Researcher: A helical asparagine, ringed by the antibody's light-chain loops, marks this site on a DUF1858 domain-containing protein from Bacillota.

The target is: MSEKIIDIKDSVYQICSSYPEIMNILSDMGFTDITKPGMLNTVGRFMTLDKGARLKKLNLDELIDKLNNHGFQIIRR

The starting Fv is: VH: QVQLQQSGPELVRPGVSVKISCKGSGHTFTISLSHWVRQSHVKSLEWIGVIFLQDGGTNYNQRFKGKATMTVDKSSSTAYLELARLTSEDSAIYYCSRIEVSDDNFIDYWGQGTTLTVSS VL: DIMLTQSPLSLPVSLGDQASISCRSSQGLLFINGDTLLEWYLQKPGQSPKLLIYKASNRYSGVPDRFSGSGSGTDFILKISRVEAEDLGVYYCFQDYDIPYTFGGGTKLEIK

Predicted starting complex, target first:
């Protein structure tokens, strides 16, 4: 039915532009700063999932698993 | 209370380069962005670009690519703007503004401006 | 580039008057998350710009409630319910919807 594909190199801005529902998932996982007003359209253009995980001291593999559980496939070109 | 400190005014000849600094308060923030903006009598406010202090990532206004180079020294909370091959059209007041996020709020604050005069 | 057109260019007022400043964008500024990415700044004489309103209608911390922003789509208005001497200066709208970010041309609020 739907294909929900994320390239691991995509910015948080691009990911949330493609799949707005991801904003809540990211916020629940601790990406609260990037989801605040005005930050996605600025900081999110520089931020990737792996950079954000490092900055917030979050486990990237757990983030990917959470996204997988919501029907997103993470690819690495 | 919190104030960005920019380097002092510059009077330079055409064709040279100048590097303007913008030093923050020293508080640690998860996210710090510096915008560079110039204000001239003719064109009013122009956005030059933005730099992410944590990793040096940049986005430039295309009109300033090749003219402006933004860099950062994260350890001193200082952003830099280098302007190359200056002409009289580059004469303006250059501002840095910074957006910093902490917990549930954000802080937007500006430097005092750096006047650049390019004279022949 | 997104063009922001402000009107009027100059707005003479008496203290205590209501003032309204218009900003028209060449395209919509509604972002996918429901935010309208338009800001208002005041530059007082001899000072750097200072943020007044973000996301079209939210007052920045410390901004008096006599300032209000409204609008959606392409048409935006900043209102000052009772102008005070400290409100004089040049008002700019600004969009951070898409690169390059752009300012309006400014509206000078001055005493009649």
């Amino acid at each position: 039915m739907s294909e929900k594909i994320i390239d691991i190199k995509d910015s948080v801005y691009q990911i949330c532009s493609s799949y707005p529902e991801i904003m809540n998932i990211l916020s629940d996982m601790g990406f609260t700063d990037i989801t605040k007003p005005g930050m996605l359209n600025t900081v999110g253009r520089f931020m990737t999932l792996d950079k954000g995980a490092r900055l917030k001291k979050l486990n990237l593999d757990e983030l990917i698993d959470k996204l997988n559980n919501h029907g997103f496939q993470i690819i690495r070109r | 209370q919190v104030q960005l400190q920019q380097s002092g005014p510059e009077l330079v000849r055409p064709g040279v380069s100048v590097k303007i600094s913008c030093k923050g308060s020293g508080h640690t923030f998860t996210i710090s962005l510096s915008h560079w903006v110039r204000q001239s009598h003719v064109k009013s406010l122009e956005w030059i670009g933005v730099i992410f202090l944590q990793d040096g990532g940049t986005n430039y206004n295309q009109r300033f690519k090749g003219k402006a180079t933004m860099t950062v020294d994260k350890s001193s909370s200082t952003a830099y703007l280098e302007l190359a091959r200056l002409t009289s059209e580059d004469s303006a007041i250059y501002y840095c503004s910074r957006i910093e996020v902490s917990d549930d709020n954000f802080i937007d604050y500006w430097g005092q401006g750096t006047t650049l005069t390019v004279s022949s | 580039d997104i063009m922001l057109t402000q009107s009027p260019l100059s707005l003479p007022v008496s203290l205590g008057d209501q003032a309204s400043i218009s900003c028209r964008s060449s395209q919509g500024l509604l972002f996918i998350n429901g935010d309208t990415l338009l800001e208002w700044y005041l530059q007082k004489p001899g000072q750097s710009p200072k943020l007044l309103i973000y996301k079209a209608s939210n007052r920045y911390s410390g901004v008096p409630d006599r300032f209000s922003g409204s609008g959606s789509g392409t048409d935006f208005i900043l209102k000052i319910s009772r102008v005070e001497a400290e409100d004089l200066g040049v008002y700019y709208c600004f969009q951070d919807y898409d690169i390059p970010y752009t300012f309006g041309g400014g509206t000078k609020l001055e005493i009649k």

How do they meet?

Modeller: Every structure and outcome here is computed, and none is measured. Numbering is sequential along each chain; binder residues carry VH or VL, and unprefixed ones are the target's. VL surrounds that asparagine, Asn41, while VH covers the hydrophobic Met39, Val43 and Phe46.

Researcher: What does VH F52K/G57P do in CDR-H2?

Modeller: It comes out far behind in the prediction, with no reliable placement on the target. VH Phe52 originally covers Val43, Phe46 and Met47. Lysine may suit that oily patch poorly, or proline may distort the loop.

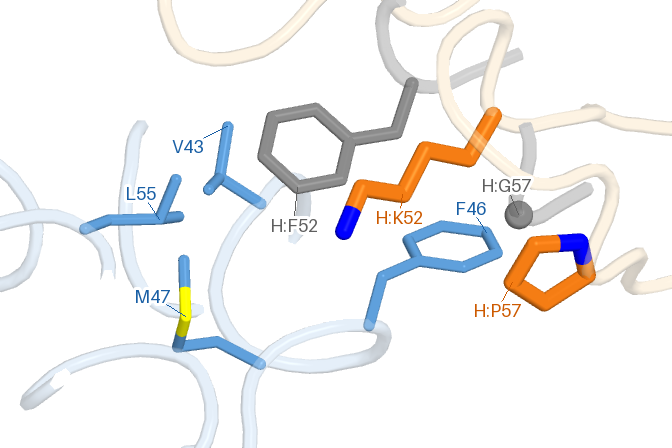
VH F52K/G57P near Val43, Phe46 and Met47, with old side chains gray, new ones orange and target residues blue. Throughout, dashed lines are the polar contacts of just the one model drawn; the text follows the consensus of the predictions, so the two can differ.

Researcher: And VL D96V/Y97K in CDR-L3?

Modeller: Predicted binding is essentially unchanged. VL Val96 keeps the backbone hydrogen bond to Asn41 but cannot make aspartate's side-chain bond, and VL Lys97 loses a backbone bond to Arg45. Neither lost bond seems essential. The starting Fv remains the working design.

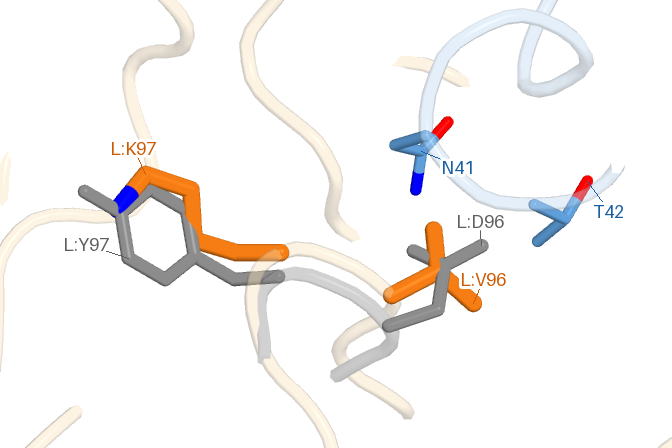
VL D96V/Y97K beside Asn41 and Thr42.

Researcher: What about VH D103N with VL F31L?

Modeller: The predicted effect is strongly negative. Beforehand, VH Asp103 makes a backbone hydrogen bond to Lys36, and VL Phe31 lies against Tyr13, Leu40 and Asn41. Leucine may replace that ring poorly, but no dependable complex emerges to show it.

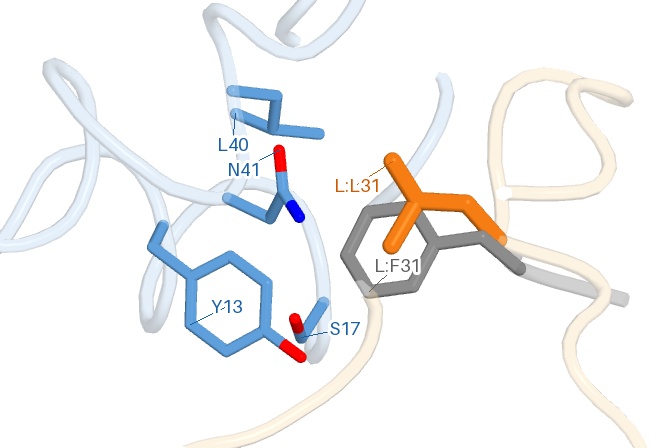
VL F31L near Tyr13, Leu40 and Asn41.

Researcher: How does VH G57W/D104W with VL K55I fare?

Modeller: It is predicted to be highly deleterious, and its placement is uncertain. Both VH positions previously only graze the target, while VL Lys55 rests on Pro37. The tryptophans may crowd the interface, though any of these changes could be responsible.

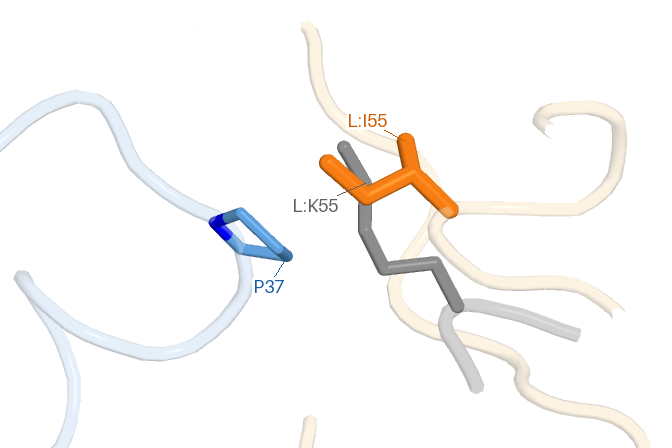
VL K55I beside Pro37.

Researcher: And VH I31L with VL N33S/D35I?

Modeller: The combination is predicted to be neutral and is not kept. VH Leu31 stays against Asp33 and trades Val43 for Met39. The new VL residues only brush the edge around Met23, which may explain their small influence.

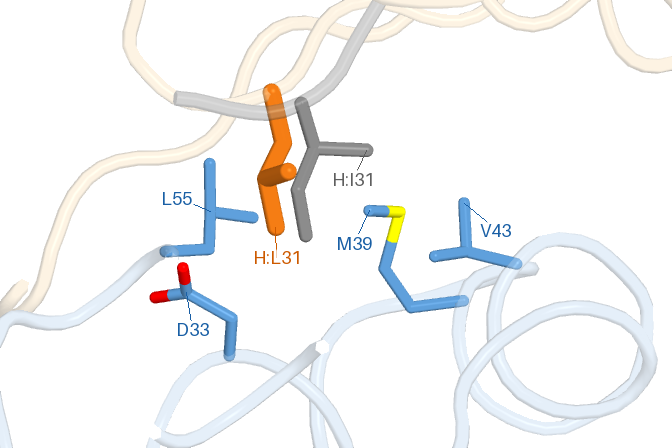
VH I31L among Asp33, Met39 and Val43.

Researcher: What happens with VH F52L/Q54E/I99K?

Modeller: Predicted binding is improved, making this the working design. VH Leu52 retains hydrophobic contact with Val43 and Phe46 but leaves Met47, and VH Glu54 finds no steady partner. In CDR-H3, VH Lys99 reaches Pro37, where isoleucine merely skims Met39; lysine's long carbon stem can serve as a packing surface. VL also gains contacts with Thr35, Leu40 and Thr42, so the benefit may be spread across the interface.

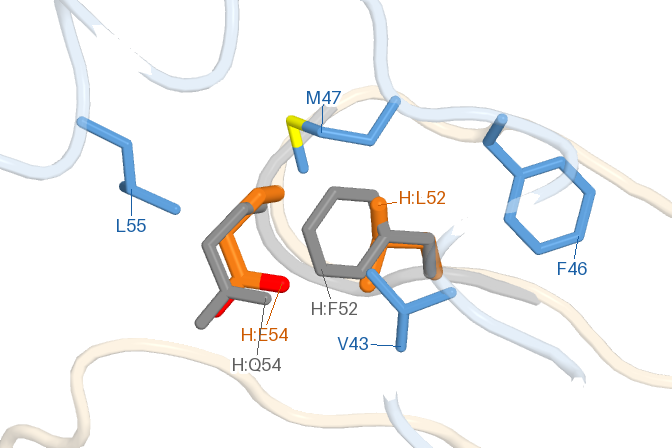
VH F52L/Q54E near Val43, Phe46, Met47 and Leu55.

Researcher: From there, what does VH V50S/F106V do?

Modeller: It is far inferior by the score. VH Val50 sits against Thr42 and VH Phe106 against Pro37, whereas their smaller replacements hardly reach the target. Other VH contacts with Lys36, Pro37 and Met39 also disappear, suggesting that this bulk supports neighbouring loops.

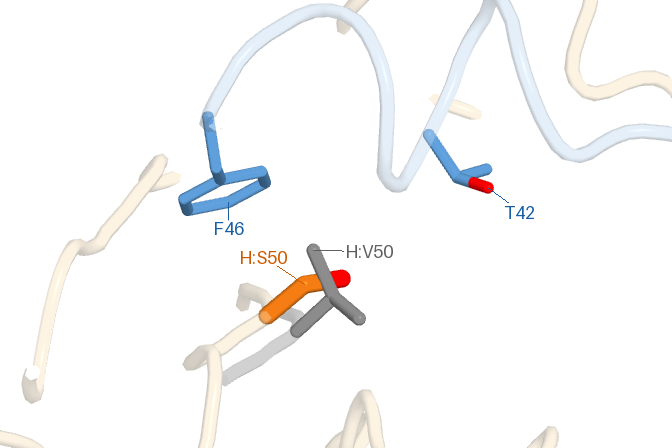
VH V50S beside Thr42 and Phe46.

Researcher: And VL F31L/Y97K?

Modeller: Predicted binding is sharply reduced, with no trustworthy arrangement of the complex. VL Tyr97 only grazes Arg45 in the working design, and lysine there is tolerated in the earlier pairing. Suspicion therefore falls on leucine replacing the ring against Tyr13, Leu40 and Asn41.

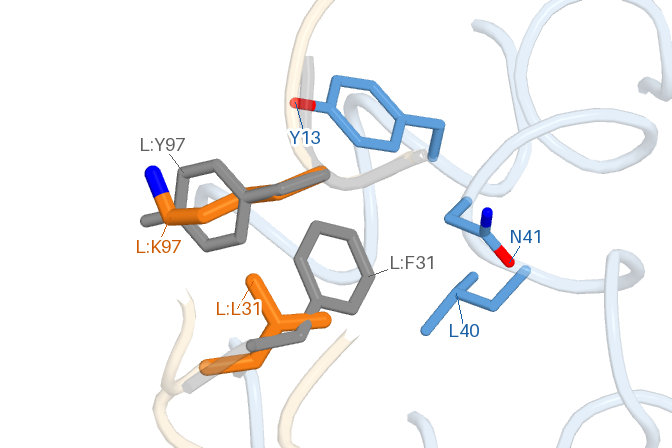
VL F31L/Y97K overlaid on the earlier design's pose, near Tyr13, Leu40 and Asn41.

Researcher: What about VH T58M with VL D96L?

Modeller: This comes out ahead in the prediction, and both changes carry forward. VL Leu96 gives up aspartate's hydrogen bonds to Asn41 and settles against Gly38, whose lack of a side chain plausibly leaves room for it. VH position 58 only skims Phe46 either way. VH Thr30 and VH Ile31 gain contacts with Asp33, and VH Lys99 shifts from Pro37 to Met39, although CDR-H2 loses some packing on Thr42 and Phe46. Neither change can take sole credit.

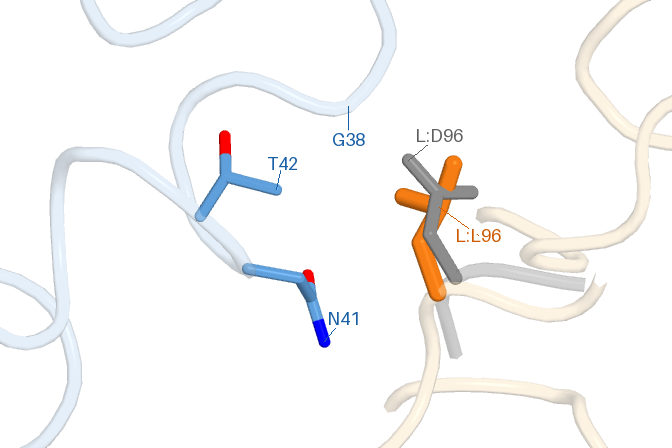
VL D96L near Gly38, Asn41 and Thr42.

Researcher: How does VH I31H/E54W fare?

Modeller: It falls far behind in the prediction and yields no credible pose. In the working design, VH Ile31 nestles among Asp33, Met39 and Val43, and VH Glu54 now leans on Leu55. Rigid rings may not fit those spaces.

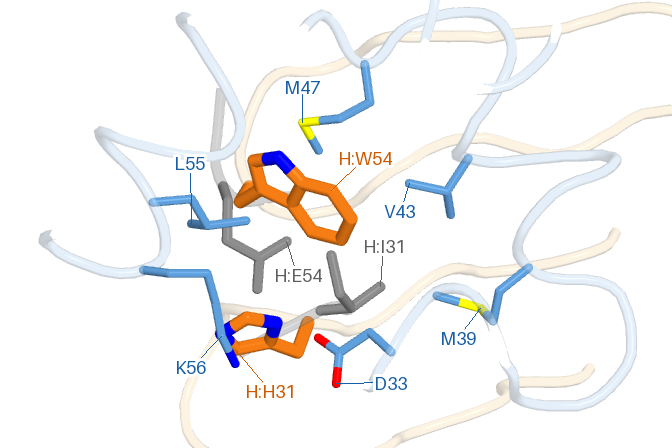
VH I31H/E54W near Asp33, Met39, Val43 and Leu55.

Researcher: And VH L33F with VL F31I?

Modeller: The pair is predicted to be strongly deleterious. VH Phe33 keeps Val43 but exchanges Thr42 for Met39, which VH Lys99 loses. VL Ile31 abandons Tyr13 and Leu40 and scarcely meets Asn41. Crowding on one side and a gap on the other could both contribute.

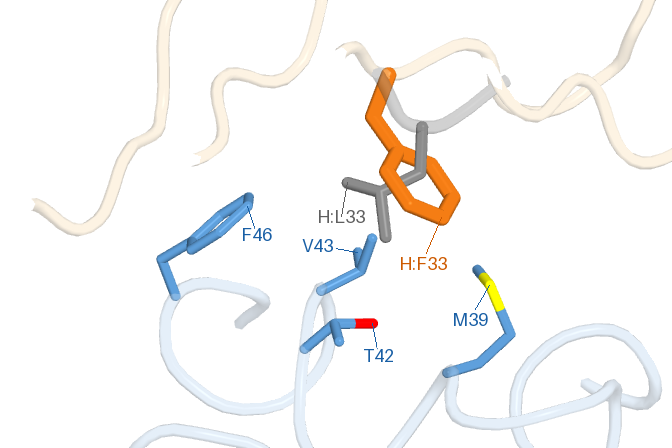
VH L33F among Met39, Thr42 and Val43.

Researcher: What does VH I31N/D55N do?

Modeller: The predicted effect is heavily negative, leaving the new contacts uncertain. VH Asp55, initially salt-bridged to Lys51, hardly reaches it by now. The likelier cost is replacing VH Ile31 with a polar amide beside Met39 and Val43.

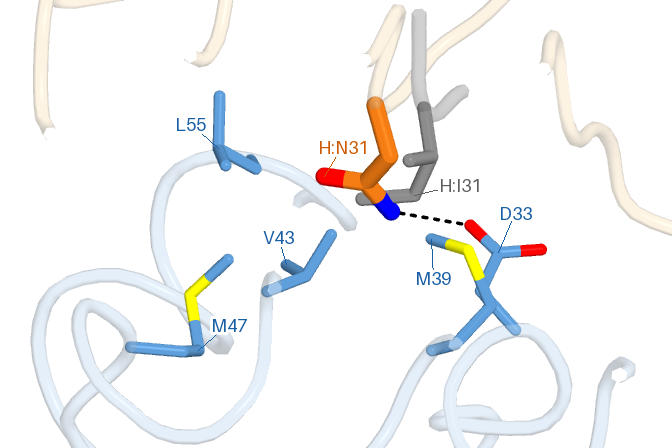
VH I31N near Asp33, Met39 and Val43.

Researcher: What about VH L52S with VL Y97F?

Modeller: Predicted binding is greatly reduced. VH Ser52 still meets Phe46 but offers less nonpolar surface. VL Phe97 keeps the backbone bond to Arg45, while the one to Asn41 passes to VL Leu96. Packing on Gly38, Met39 and Leu55 is lost elsewhere, suggesting a wider loosening.

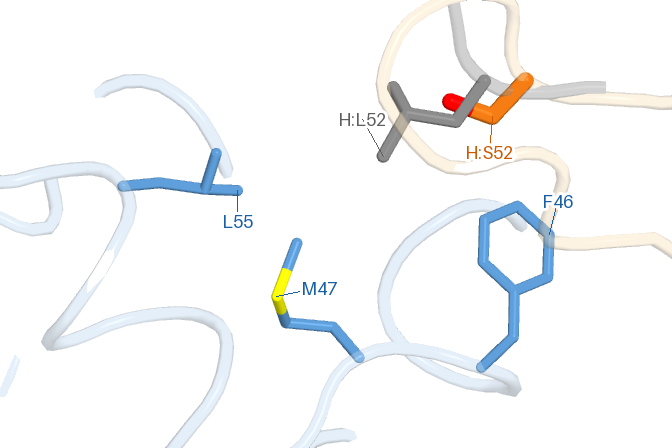
VH L52S beside Phe46, Met47 and Leu55.

Researcher: And VL F31N/I32F in CDR-L1?

Modeller: It is superior by the score and becomes the working design. VL Asn31 gives up ring packing for a hydrogen bond to Asn41. VL Phe32 covers Tyr13, Cys16, Ser17 and Leu40, where isoleucine rests on Pro20. The ring effectively moves one position along, which probably frees its former place for a polar partner. VH Ile31 loses Val43.

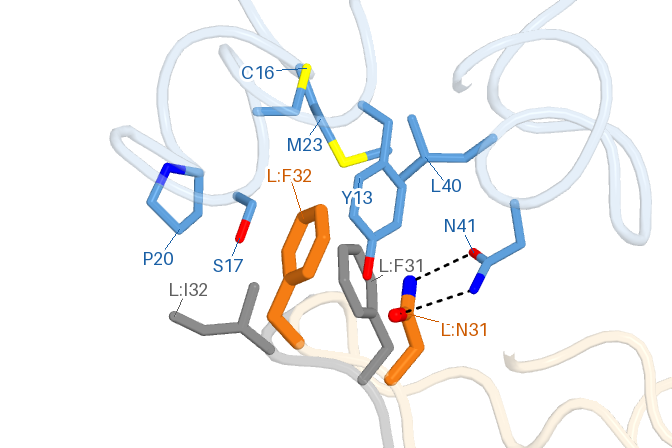
VL F31N/I32F near Tyr13, Cys16, Ser17, Leu40 and Asn41.

Researcher: What happens with VL F32L/Y101L?

Modeller: It comes out behind in the prediction. VL Leu32 holds Cys16 and Leu40 but loses Tyr13 and Ser17. VL Leu101 still meets Thr42, yet lacks tyrosine's hydroxyl for bonding to the Asn41 backbone. Either loss could matter.

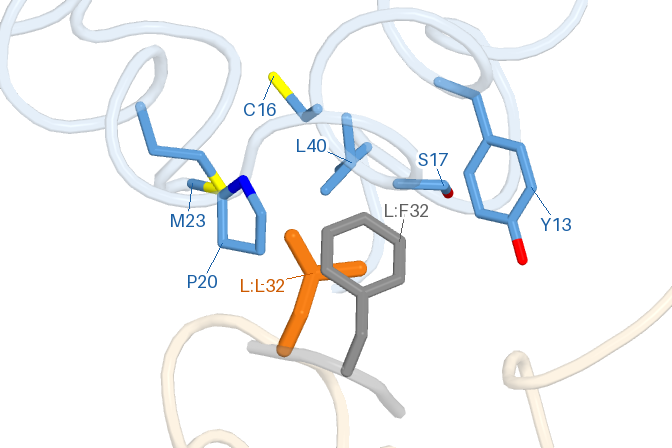
VL F32L near Tyr13, Cys16, Ser17 and Leu40.

Researcher: Which design is best overall?

Modeller: The one carrying VH F52L/Q54E/T58M/I99K and VL F31N/I32F/D96L. Its predicted binding is greatly improved over the start, and its interface is modelled with confidence.

Its sequence is: VH: QVQLQQSGPELVRPGVSVKISCKGSGHTFTISLSHWVRQSHVKSLEWIGVILLEDGGMNYNQRFKGKATMTVDKSSSTAYLELARLTSEDSAIYYCSRKEVSDDNFIDYWGQGTTLTVSS VL: DIMLTQSPLSLPVSLGDQASISCRSSQGLLNFNGDTLLEWYLQKPGQSPKLLIYKASNRYSGVPDRFSGSGSGTDFILKISRVEAEDLGVYYCFQLYDIPYTFGGGTKLEIK

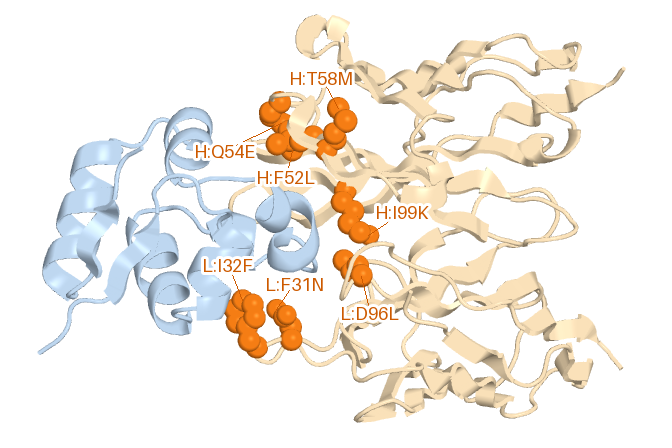
The final complex, with target pale blue, binder pale orange and side chains that differ from the start as orange spheres.

Researcher: What does this target want from a binder?

Modeller: The predictions favor fitted hydrophobic packing around a hydrogen-bonded Asn41, though the changes come in groups, so individual preferences are inferences. In VL, that means an aromatic ring at 32 against Tyr13 and Leu40, asparagine at 31 and tyrosine at 101 bonding to Asn41, and leucine at 96 over Gly38. The VL Tyr97 backbone and a salt bridge from VL Asp98 hold Arg45.

In VH, they favor medium aliphatic side chains at 31, 33 and 52, along the surface from Asp33 to Phe46. VH Lys99 and VH Val101 cover Met39, and VH Phe106 covers Pro37.

They disfavor designs that put polar residues at VH 31 or 52, add bulky rings to CDR-H1 or CDR-H2, shrink VH 50 and 106 together, or remove the ring at VL 31 without supplying one next door.